# Engineering a minibinder against a carboxypeptidase regulatory-like domain-containing protein

The target is a carboxypeptidase regulatory-like domain-containing protein from Bacteria candidate phyla.

Target sequence: MATLHGTIVDAATNEPIDAKVHVLDSGGGYKSPAGAMQKIGPGTPFFFANGEFTVHVGRGRADILVERGTEYRPRRVVVETPAAGVVDVEIPIERWHHPQQQHWYPGNTHIHYDENEKRPDDRLGLDCSVEGYNVTCVSVLDRRQLPYASNKYPIGVMNEFTTAHHVLDIGEENRHVVDSDLSLGPIGVHVRKSRFGSVPI

Starting binder sequence: HTVLEAIIVTYYSGGQLQQYIYLRVDNPESPREILKPFKRLSDFLSRLFSRPFRRDPRLRARRRRVRIGGREFTFRHLIFRE

This is the structural model for those sequences.
């Protein structure tokens, strides 16, 4: 197998940048670094990369997709992979918009960690860094009907994950916003404490 | 009086809907000043669902579809009054 080493940079600054990465081999098999923080499940699986990643890919090709929030253009790169040895690839991603300059601030109010999340503490710092959030709201479920790995965190702002550009808040998921003229689909509603009974989102 | 203004951005990736929330905040001095409007958005949305009749004259919403880098995004612009 070849060793594929990718580096991810902001195309304008040429500095390393965190992102979500999806790598497929020639057979369409998803490949990820050993021990990577990753999301597997419905939709496209991906792993988290802090400016770089290393995966092992068989001879043929690797199809690489890099994504970061909605402010960067998704980038797809295909590289040839030999039977052995190292392949280096630099993947610049283009930022098309700077919403904070227009007084718009991104966040997510519907984040919870599955019971099978083995390293929830490590993940708290990664969601915001790979998506570019200013606000991350991680949900617990006080009623204990869903055994989220995130349920162990106390309600409130987590100062150790708060920076000049980001705040992480722990709250309870309120599943109330289900059907509206807005056609929004399911939206997790982050509250300090849920009202009596859950309502479908 | 207080107006909450948000843009909800959605697109599909691998058949799964992805969703991002942008809030309008004028000159925040810290991320905590951004967090408060996010919590108010949650409160507004919760109240809309809890009513038997959906029309709320304090809410205006508009939808636009935009293609960026070969991907179609749906932008929903929400304006709330209290």
């Amino acid at each position: 197998m070849a060793t594929l080493h990718g580096t991810i940079v902001d195309a304008a600054t040429n500095e390393p940048i965190d992102a979500k990465v999806h790598v497929l081999d020639s057979g369409g098999g998803y490949k990820s670094p050993a021990g990577a923080m990753q999301k597997i499940g419905p939709g496209t699986p991906f792993f988290f990369a802090n400016g770089e990643f290393t995966v092992h890919v068989g001879r043929g090709r690797a199809d690489i997709l890099v994504e970061r929030g909605t402010e960067y253009r998704p980038r797809r790169v295909v590289v040839e992979t030999p039977a052995a040895g190292v392949v280096d690839v630099e993947i610049p991603i283009e930022r098309w918009h700077h919403p904070q300059q227009q007084h718009w601030y991104p966040g997510n109010t519907h984040i919870h960690y599955d019971e099978n999340e083995k390293r929830p503490d490590d993940r708290l710092g990664l969601d915001c860094s790979v998506e570019g959030y200013n606000v991350t709201c991680v949900s617990v479920l006080d009623r204990r009907q869903l055994p989220y790995a995130s349920n162990k965190y106390p309600i409130g702002v987590m100062n150790e994950f708060t920076t000049a550009h980001h705040v992480l808040d722990i709250g309870e998921e309120n599943r109330h916003v289900v059907d509206s003229d807005l056609s929004l689909g399911p939206i997790g509603v982050h509250v300090r404490k849920s009202r009596f009974g859950s309502v479908p989102i | 009086h207080t107006v909450l203004e948000a843009i909800i951005v959605t697109y599909y990736s691998g058949g799964q809907l992805q969703q991002y929330i942008y809030l309008r905040v004028d000159n925040p001095e810290s991320p905590r000043e951004i967090l408060k409007p996010f919590k108010r958005l949650s409160d507004f949305l919760s109240r809309l669902f809890s009513r038997p009749f959906r029309r709320d004259p304090r809410l205006r919403a508009r939808r636009r579809r935009v293609r960026i880098g070969g991907r179609e995004f749906t932008f929903r612009h929400l304006i709330f009054r209290e």

All structures and binding effects described here are computed rather than measured.

## The helix and neighboring strands

Step 1. Introduced into the starting binder, our first reference, Arg24Val/Phe49His/Arg71His is a large setback for predicted binding. In the binder's helix, Phe49 rests against target Val177 and Val199, whereas the more polar histidine only grazes target Ile201. On the strands, Val24 loses target His103, and His71 trades a salt bridge with target Glu67 for hydrogen bonds to the target backbone. The binder also shifts. Lost packing and lost charge pairing could both contribute, and the reference stands.

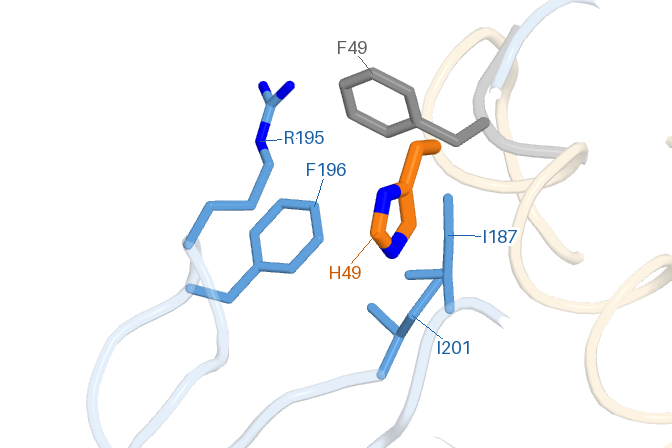
Phe49His near target Ile187, Phe196 and Ile201, with the old binder laid onto the new pose, the old side chain gray, the new one orange and target residues blue. The close-ups each come from a single predicted structure, whose polar contacts are dashed; the text counts only contacts that most of the models share.

Step 2. We evaluate Pro31Val. This binder is predicted to bind more strongly than the reference, and replaces it. Proline and valine both touch target residues Ala164 through Val167, so local contacts do not explain the gain. Removing a rigid proline may let the helix settle differently: the pose shifts, and distant binder Ser13 gains a hydrogen bond to target Glu67.

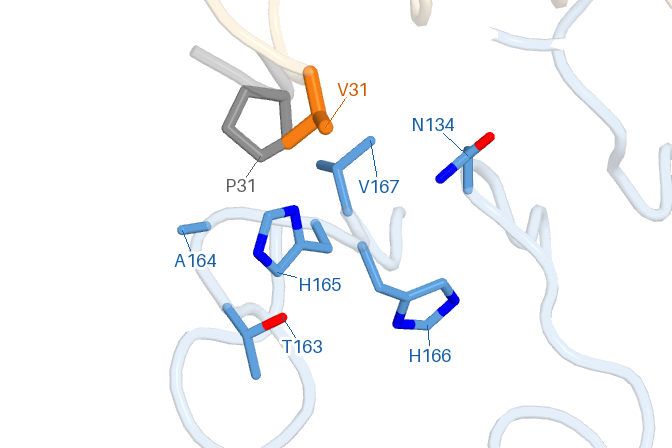
Pro31Val beside target Ala164, His165, His166 and Val167.

Step 3. With Tyr20Thr/Leu23Val/Ser46Ala, predicted binding improves. On the binder's second strand, Tyr20 hydrogen-bonds to target Lys20 and Glu131; the smaller threonine gives these up and lies against target Thr70 and Pro106. Val23 preserves backbone pairing with target Tyr105, while helix position 46 has little contact either way. Threonine and valine are beta-branched and may stabilize the pairing strand in the shifted pose, but no mutation is isolated. All three carry forward.

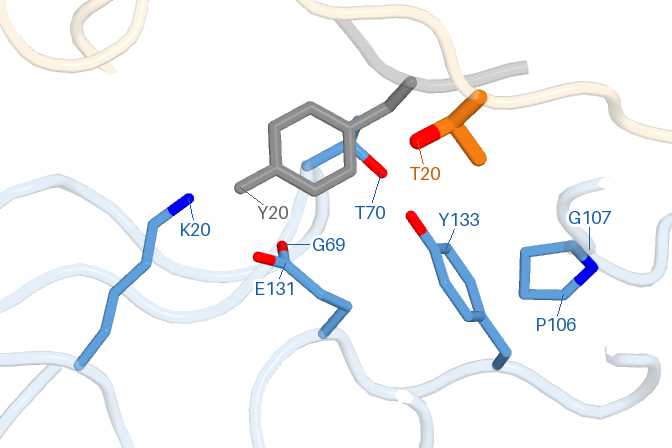
Tyr20Thr among target Lys20, Thr70, Pro106 and Glu131.

Step 4. Relative to the reference, Ser42Glu seems to leave predicted complex formation unaffected. In this pose the helix serine only brushes target Asn174, and glutamate only brushes target Gly188, so there is apparently little to gain or lose. Ser42 stays.

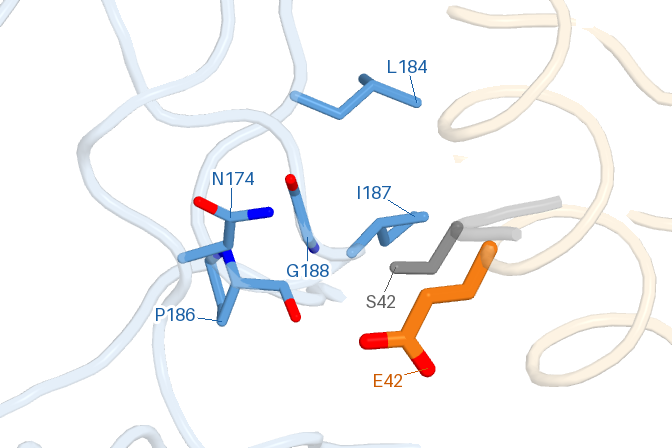
Ser42Glu near target Asn174 and Gly188.

## The second strand and the helix face

Step 5. Versus the reference, Gln18Met is predicted to bind about equally well. Methionine cannot keep the strand glutamine's hydrogen bond to target Lys20 and makes only glancing contact. New hydrogen bonds from binder Gln16 to target Lys39 and the Ile40 backbone may compensate. The mutation is not kept.

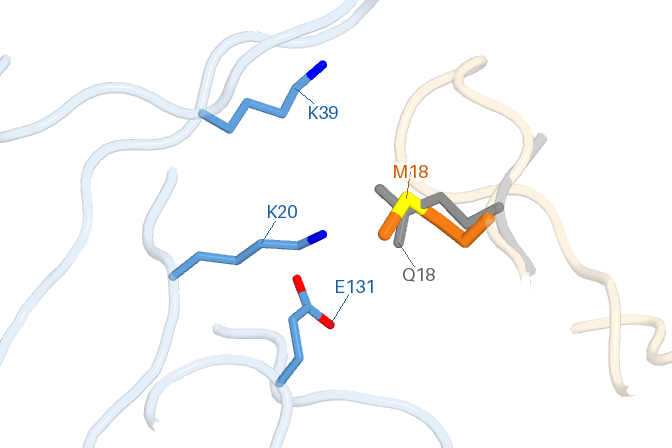
Gln18Met near target Lys20, Lys39 and Glu131.

Step 6. The Gln19Glu/Val23Leu/Gly69Leu variant's modelled grip on the target is looser than before. Binder position 19 moves from target Pro186 to Ile187, placing a charge beside a hydrophobic side chain. Leu23 retains backbone pairing but gives up beta-branching, and Leu69, in a loop, now leans on target Arg73 and Trp96. The pose shifts, and any of these changes could be responsible. The reference stands.

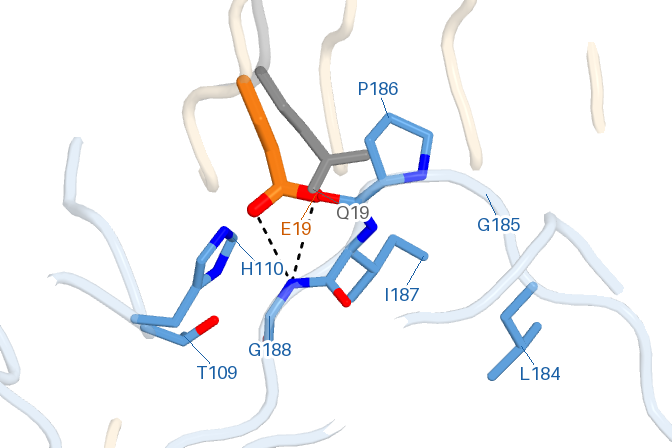
Gln19Glu beside target Thr109, Pro186 and Ile187.

Step 7. Introduced into the helix, Leu35Arg is a setback for predicted binding. Leucine lies against target Val167 and Asp169; arginine keeps these contacts, adds a salt bridge to Asp169 and reaches target Val157, which binder Arg32 no longer touches. Partly burying a charge among valines probably costs more than the salt bridge returns. Leu35 stays.

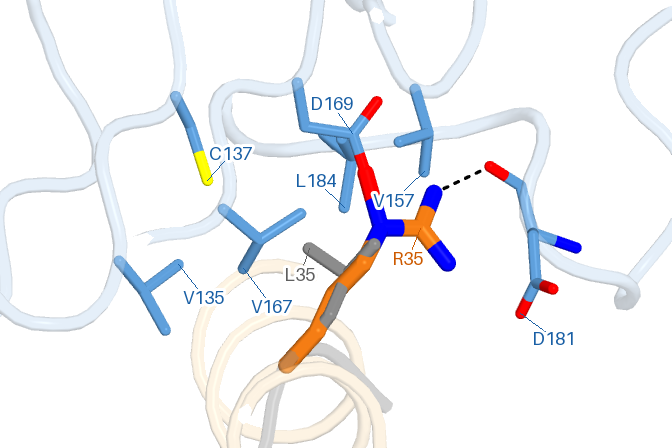
Leu35Arg among target Val157, Val167 and Asp169.

## The surface around target Glu67 and Trp96

Step 8. We evaluate Tyr11Asp/Leu45Met/Arg71His. This binder is expected to bind more weakly than the reference and is set aside. On the first strand, Tyr11 contacts target Thr70, whereas aspartate brings a negative charge close to target Glu67. His71 reduces the salt bridge with that glutamate to a hydrogen bond, and binder Ser13 loses its bond to it. In the helix, position 45 moves from target Leu184 to Ile187. Poorer charge matching around target Glu67 is a plausible cause.

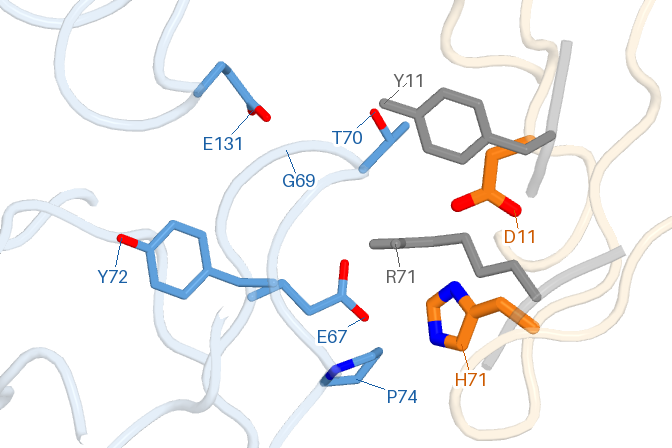
Arg71His and Tyr11Asp around target Glu67, Thr70 and Pro74.

Step 9. With Ile68Leu, predicted binding holds. Both isomers reach from the third strand to target Trp96, suggesting that this contact is insensitive to where the side chain branches. The reference is unchanged.

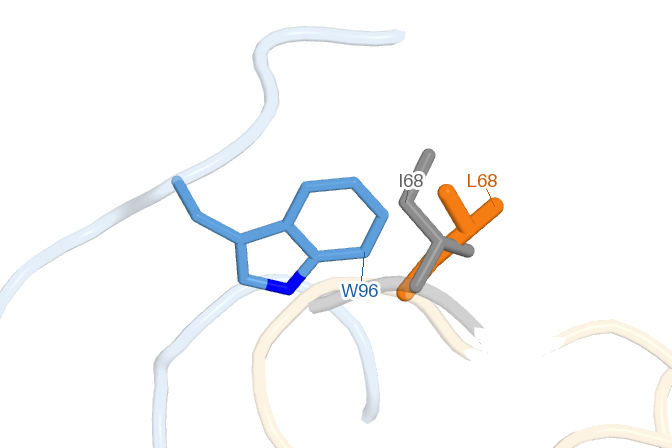
Ile68Leu beside target Trp96.

Step 10. Relative to the reference, Gly14Leu/Arg47Glu/Ile68Ala seems to favor complex formation in the prediction. The loop glycine offers only backbone hydrogen bonds to target Thr44. Leucine keeps the backbone pairing and nestles among target Lys20, Thr44, Phe46, Leu65 and Glu67. Helix position 47 has no stable contact before or after, and Ala68 still touches target Trp96. Filling the partly hydrophobic patch is the likeliest explanation, although Gly14Leu is not tested alone. All three mutations enter the reference.

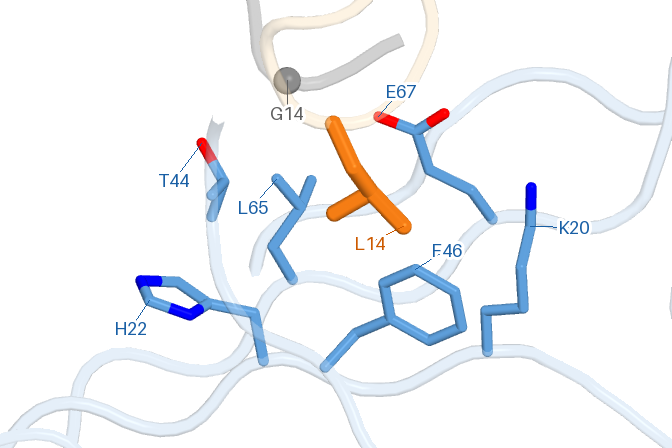
Gly14Leu among target Lys20, Thr44, Phe46, Leu65 and Glu67.

## The target's Trp104 strand and the binder's helix

Step 11. Versus the reference, Glu5Ser/Arg24Gln/Arg71Ala is predicted to bind far worse. Ser5, on the first strand, scarcely reaches target Trp104, which glutamate lay against, while Gln24 still contacts target His103 and Trp104. Ala71 loses the salt bridge to target Glu67, the hydrogen bond to Gly69 and the packing against Pro74. Removing this anchor may drive the accompanying shift in pose, though the other mutations could contribute. None is kept.

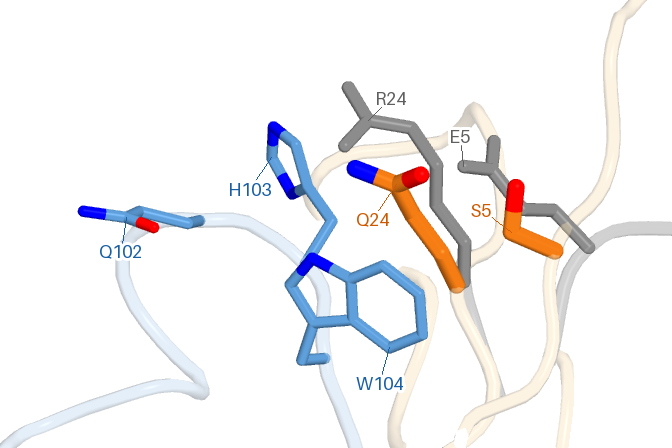
Arg24Gln and Glu5Ser near target Gln102, His103 and Trp104.

Step 12. The Arg32Ala/Asp43Thr/Leu78Asp variant's computed grip is looser than before. In the helix, Ala32 gives up packing with target Val157 and a hydrogen bond to Asn159. Positions 43 and 78 lose faint contacts with target Val191 and Leu184, respectively. Aspartate may also be a poor fit for the fourth strand near that leucine, but the effects cannot be separated. The reference stands.

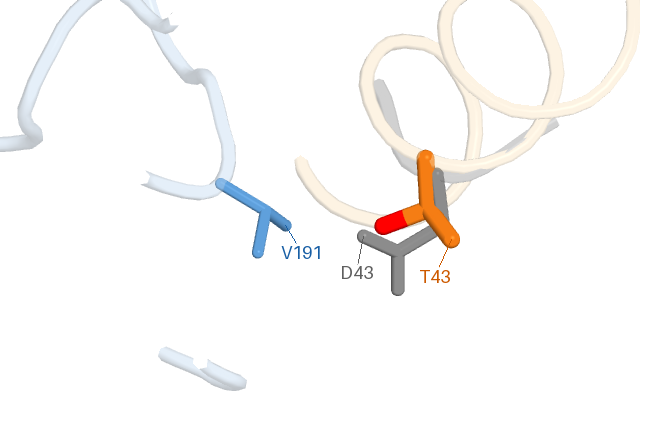
Asp43Thr near target Val191.

Step 13. Introduced into the reference, Leu14Met/Arg32Ala/Lys39Arg is a neutral change for predicted binding and is not adopted. Met14 keeps leucine's contacts and extends to target Val21 and His22, while Arg39 preserves the salt bridge to target Asp169. Ala32 loses the same contacts as in step 12, so either they matter little or the other mutations offset their loss.

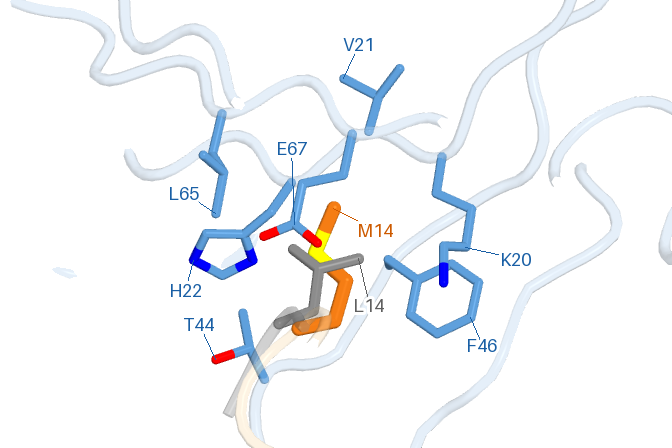
Leu14Met among target Val21, His22, Phe46 and Leu65.

Step 14. We evaluate Glu5Asp/Ile7Lys/Ile34Ala. This binder is predicted to bind much more weakly than the reference and is discarded. Asp5 and Lys7 still touch target Trp104, but position 7 now presents a charged side chain to the ring. In the helix, alanine cannot reach target Tyr105 and Val135 as Ile34 does. The pose shifts, and binder Val25 loses backbone pairing with target His103. Hydrophobic packing around this target strand probably helps hold the pairing in place.

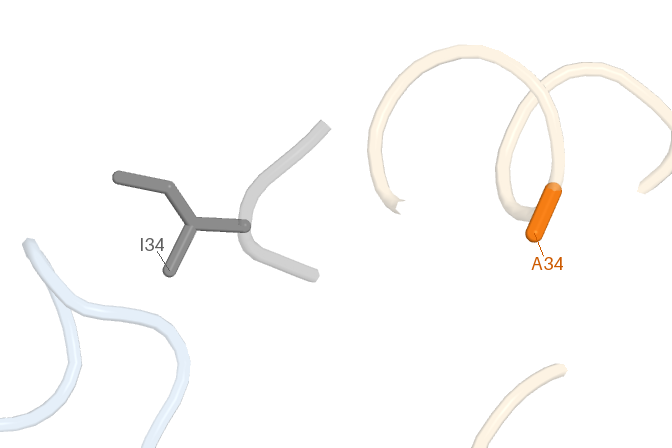
Ile34Ala, with the old binder laid onto the new pose and no target residue close enough to draw.

Step 15. With Lys39Val, predicted binding holds. The helix exchanges a salt bridge to target Asp169 for packing against target Arg192, suggesting that this charge pair is replaceable. The reference keeps Lys39.

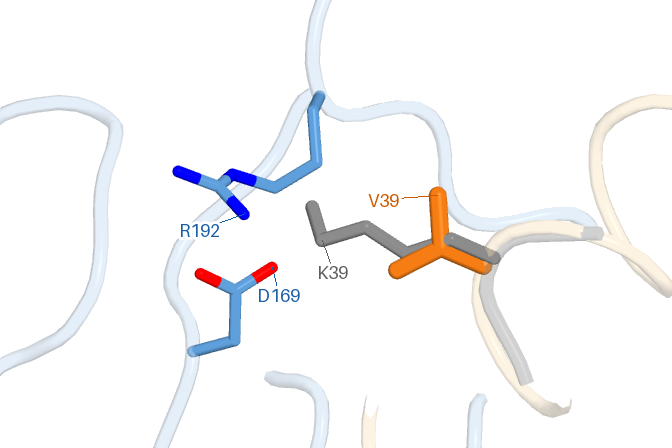
Lys39Val near target Asp169 and Arg192.

## The target surface from His176 to His190

Step 16. Relative to the reference, Glu5Val/Phe49Asn/Leu78Trp seems to strongly disfavor complex formation in the prediction. Val5 still meets target Trp104, and Trp78, like leucine, only skims target Leu184. The larger change is in the helix: Phe49 sits among target His176, Val177, Asp179, Leu182 and Leu184, whereas the small, polar asparagine contacts only Val178. As in step 1, losing the phenyl ring is a likely but unisolated cause. The reference stands.

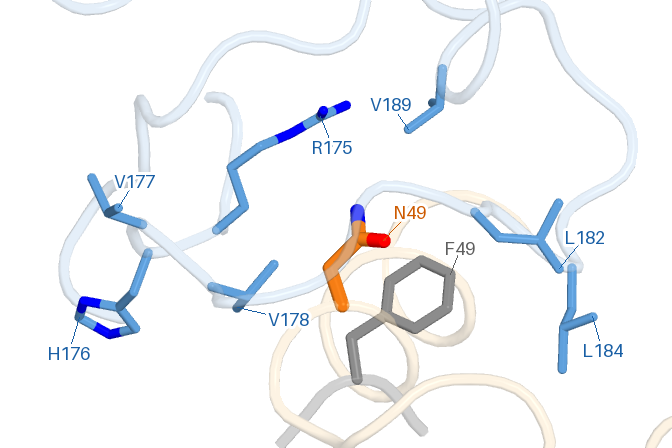
Phe49Asn near target His176, Val177, Val178 and Leu184.

Step 17. Versus the reference, Arg24His/Ser42Glu/Ala68Tyr is predicted to bind worse and is dropped. His24 retains contact with target His103 and Trp104, and Tyr68 with target Trp96. In this reference, unlike that of step 4, Ser42 fits against target Val189 and His190 and hydrogen-bonds to the latter's backbone. Glutamate abandons these for target Thr109, and binder Arg76 loses target Ser183 and Leu184. A mutation tolerated in one pose may be costly in another, although its companions could also be responsible.

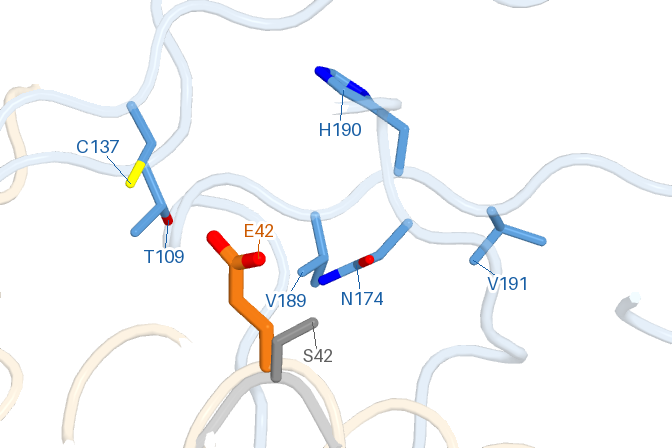
Ser42Glu near target Thr109, Val189 and His190.

Step 18. The Arg76Thr variant's predicted grip is about as tight as before. On the fourth strand, threonine keeps contact with target Leu184 but loses Ser183, while binder Arg54 gains contact with target Val178. Losing target Ser183 is therefore unlikely by itself to explain steps 12, 16 and 17, where it also happens. Arg76 stays.

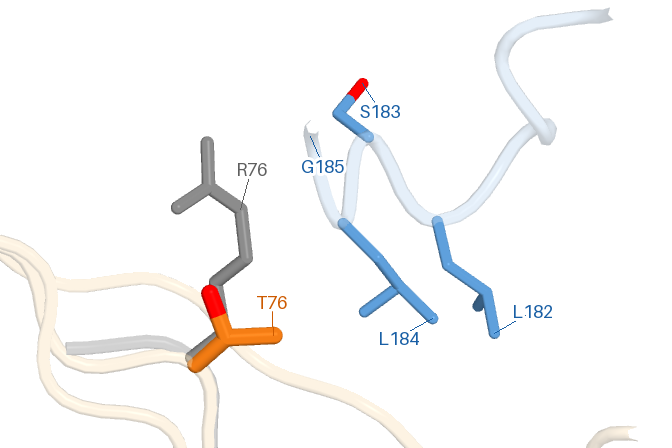
Arg76Thr beside target Ser183 and Leu184.

## The whole interface

The best design is the reference established in step 10, which is predicted to bind far better than the starting binder. It carries Gly14Leu/Tyr20Thr/Leu23Val/Pro31Val/Ser46Ala/Arg47Glu/Ile68Ala.

Final binder sequence: HTVLEAIIVTYYSLGQLQQTIYVRVDNPESVREILKPFKRLSDFLAELFSRPFRRDPRLRARRRRVRAGGREFTFRHLIFRE

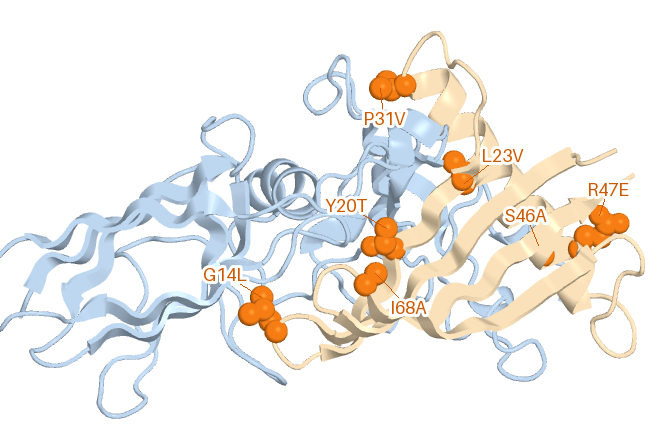
The whole final complex, with the target pale blue, the binder pale orange and side chains that differ from the start as orange spheres.

The predictions favor a binder whose Ile21, Val23 and Val25 pair backbone to backbone with target Gly107, Tyr105 and His103. Hydrophobic side chains surround this pairing: binder Ile7 and Tyr22 on target Trp104, and binder Ile34 and Phe38 on target Val135. Single mutations support valine over proline at binder position 31 and leucine over arginine at 35.

Combined mutations suggest, less directly, that the binder benefits from leucine or methionine at 14, compact beta-branched residues at 20 and 23, phenylalanine at 49, and arginine at 71 facing target Glu67. Binder positions 18, 39, 68 and 76 each tolerate the single substitution tried.

The predictions disfavor charge at hydrophobic contacts, even when a salt bridge results. They also argue against an acidic side chain beside target Glu67, and against smaller or more polar replacements for binder Ile34 and Phe49.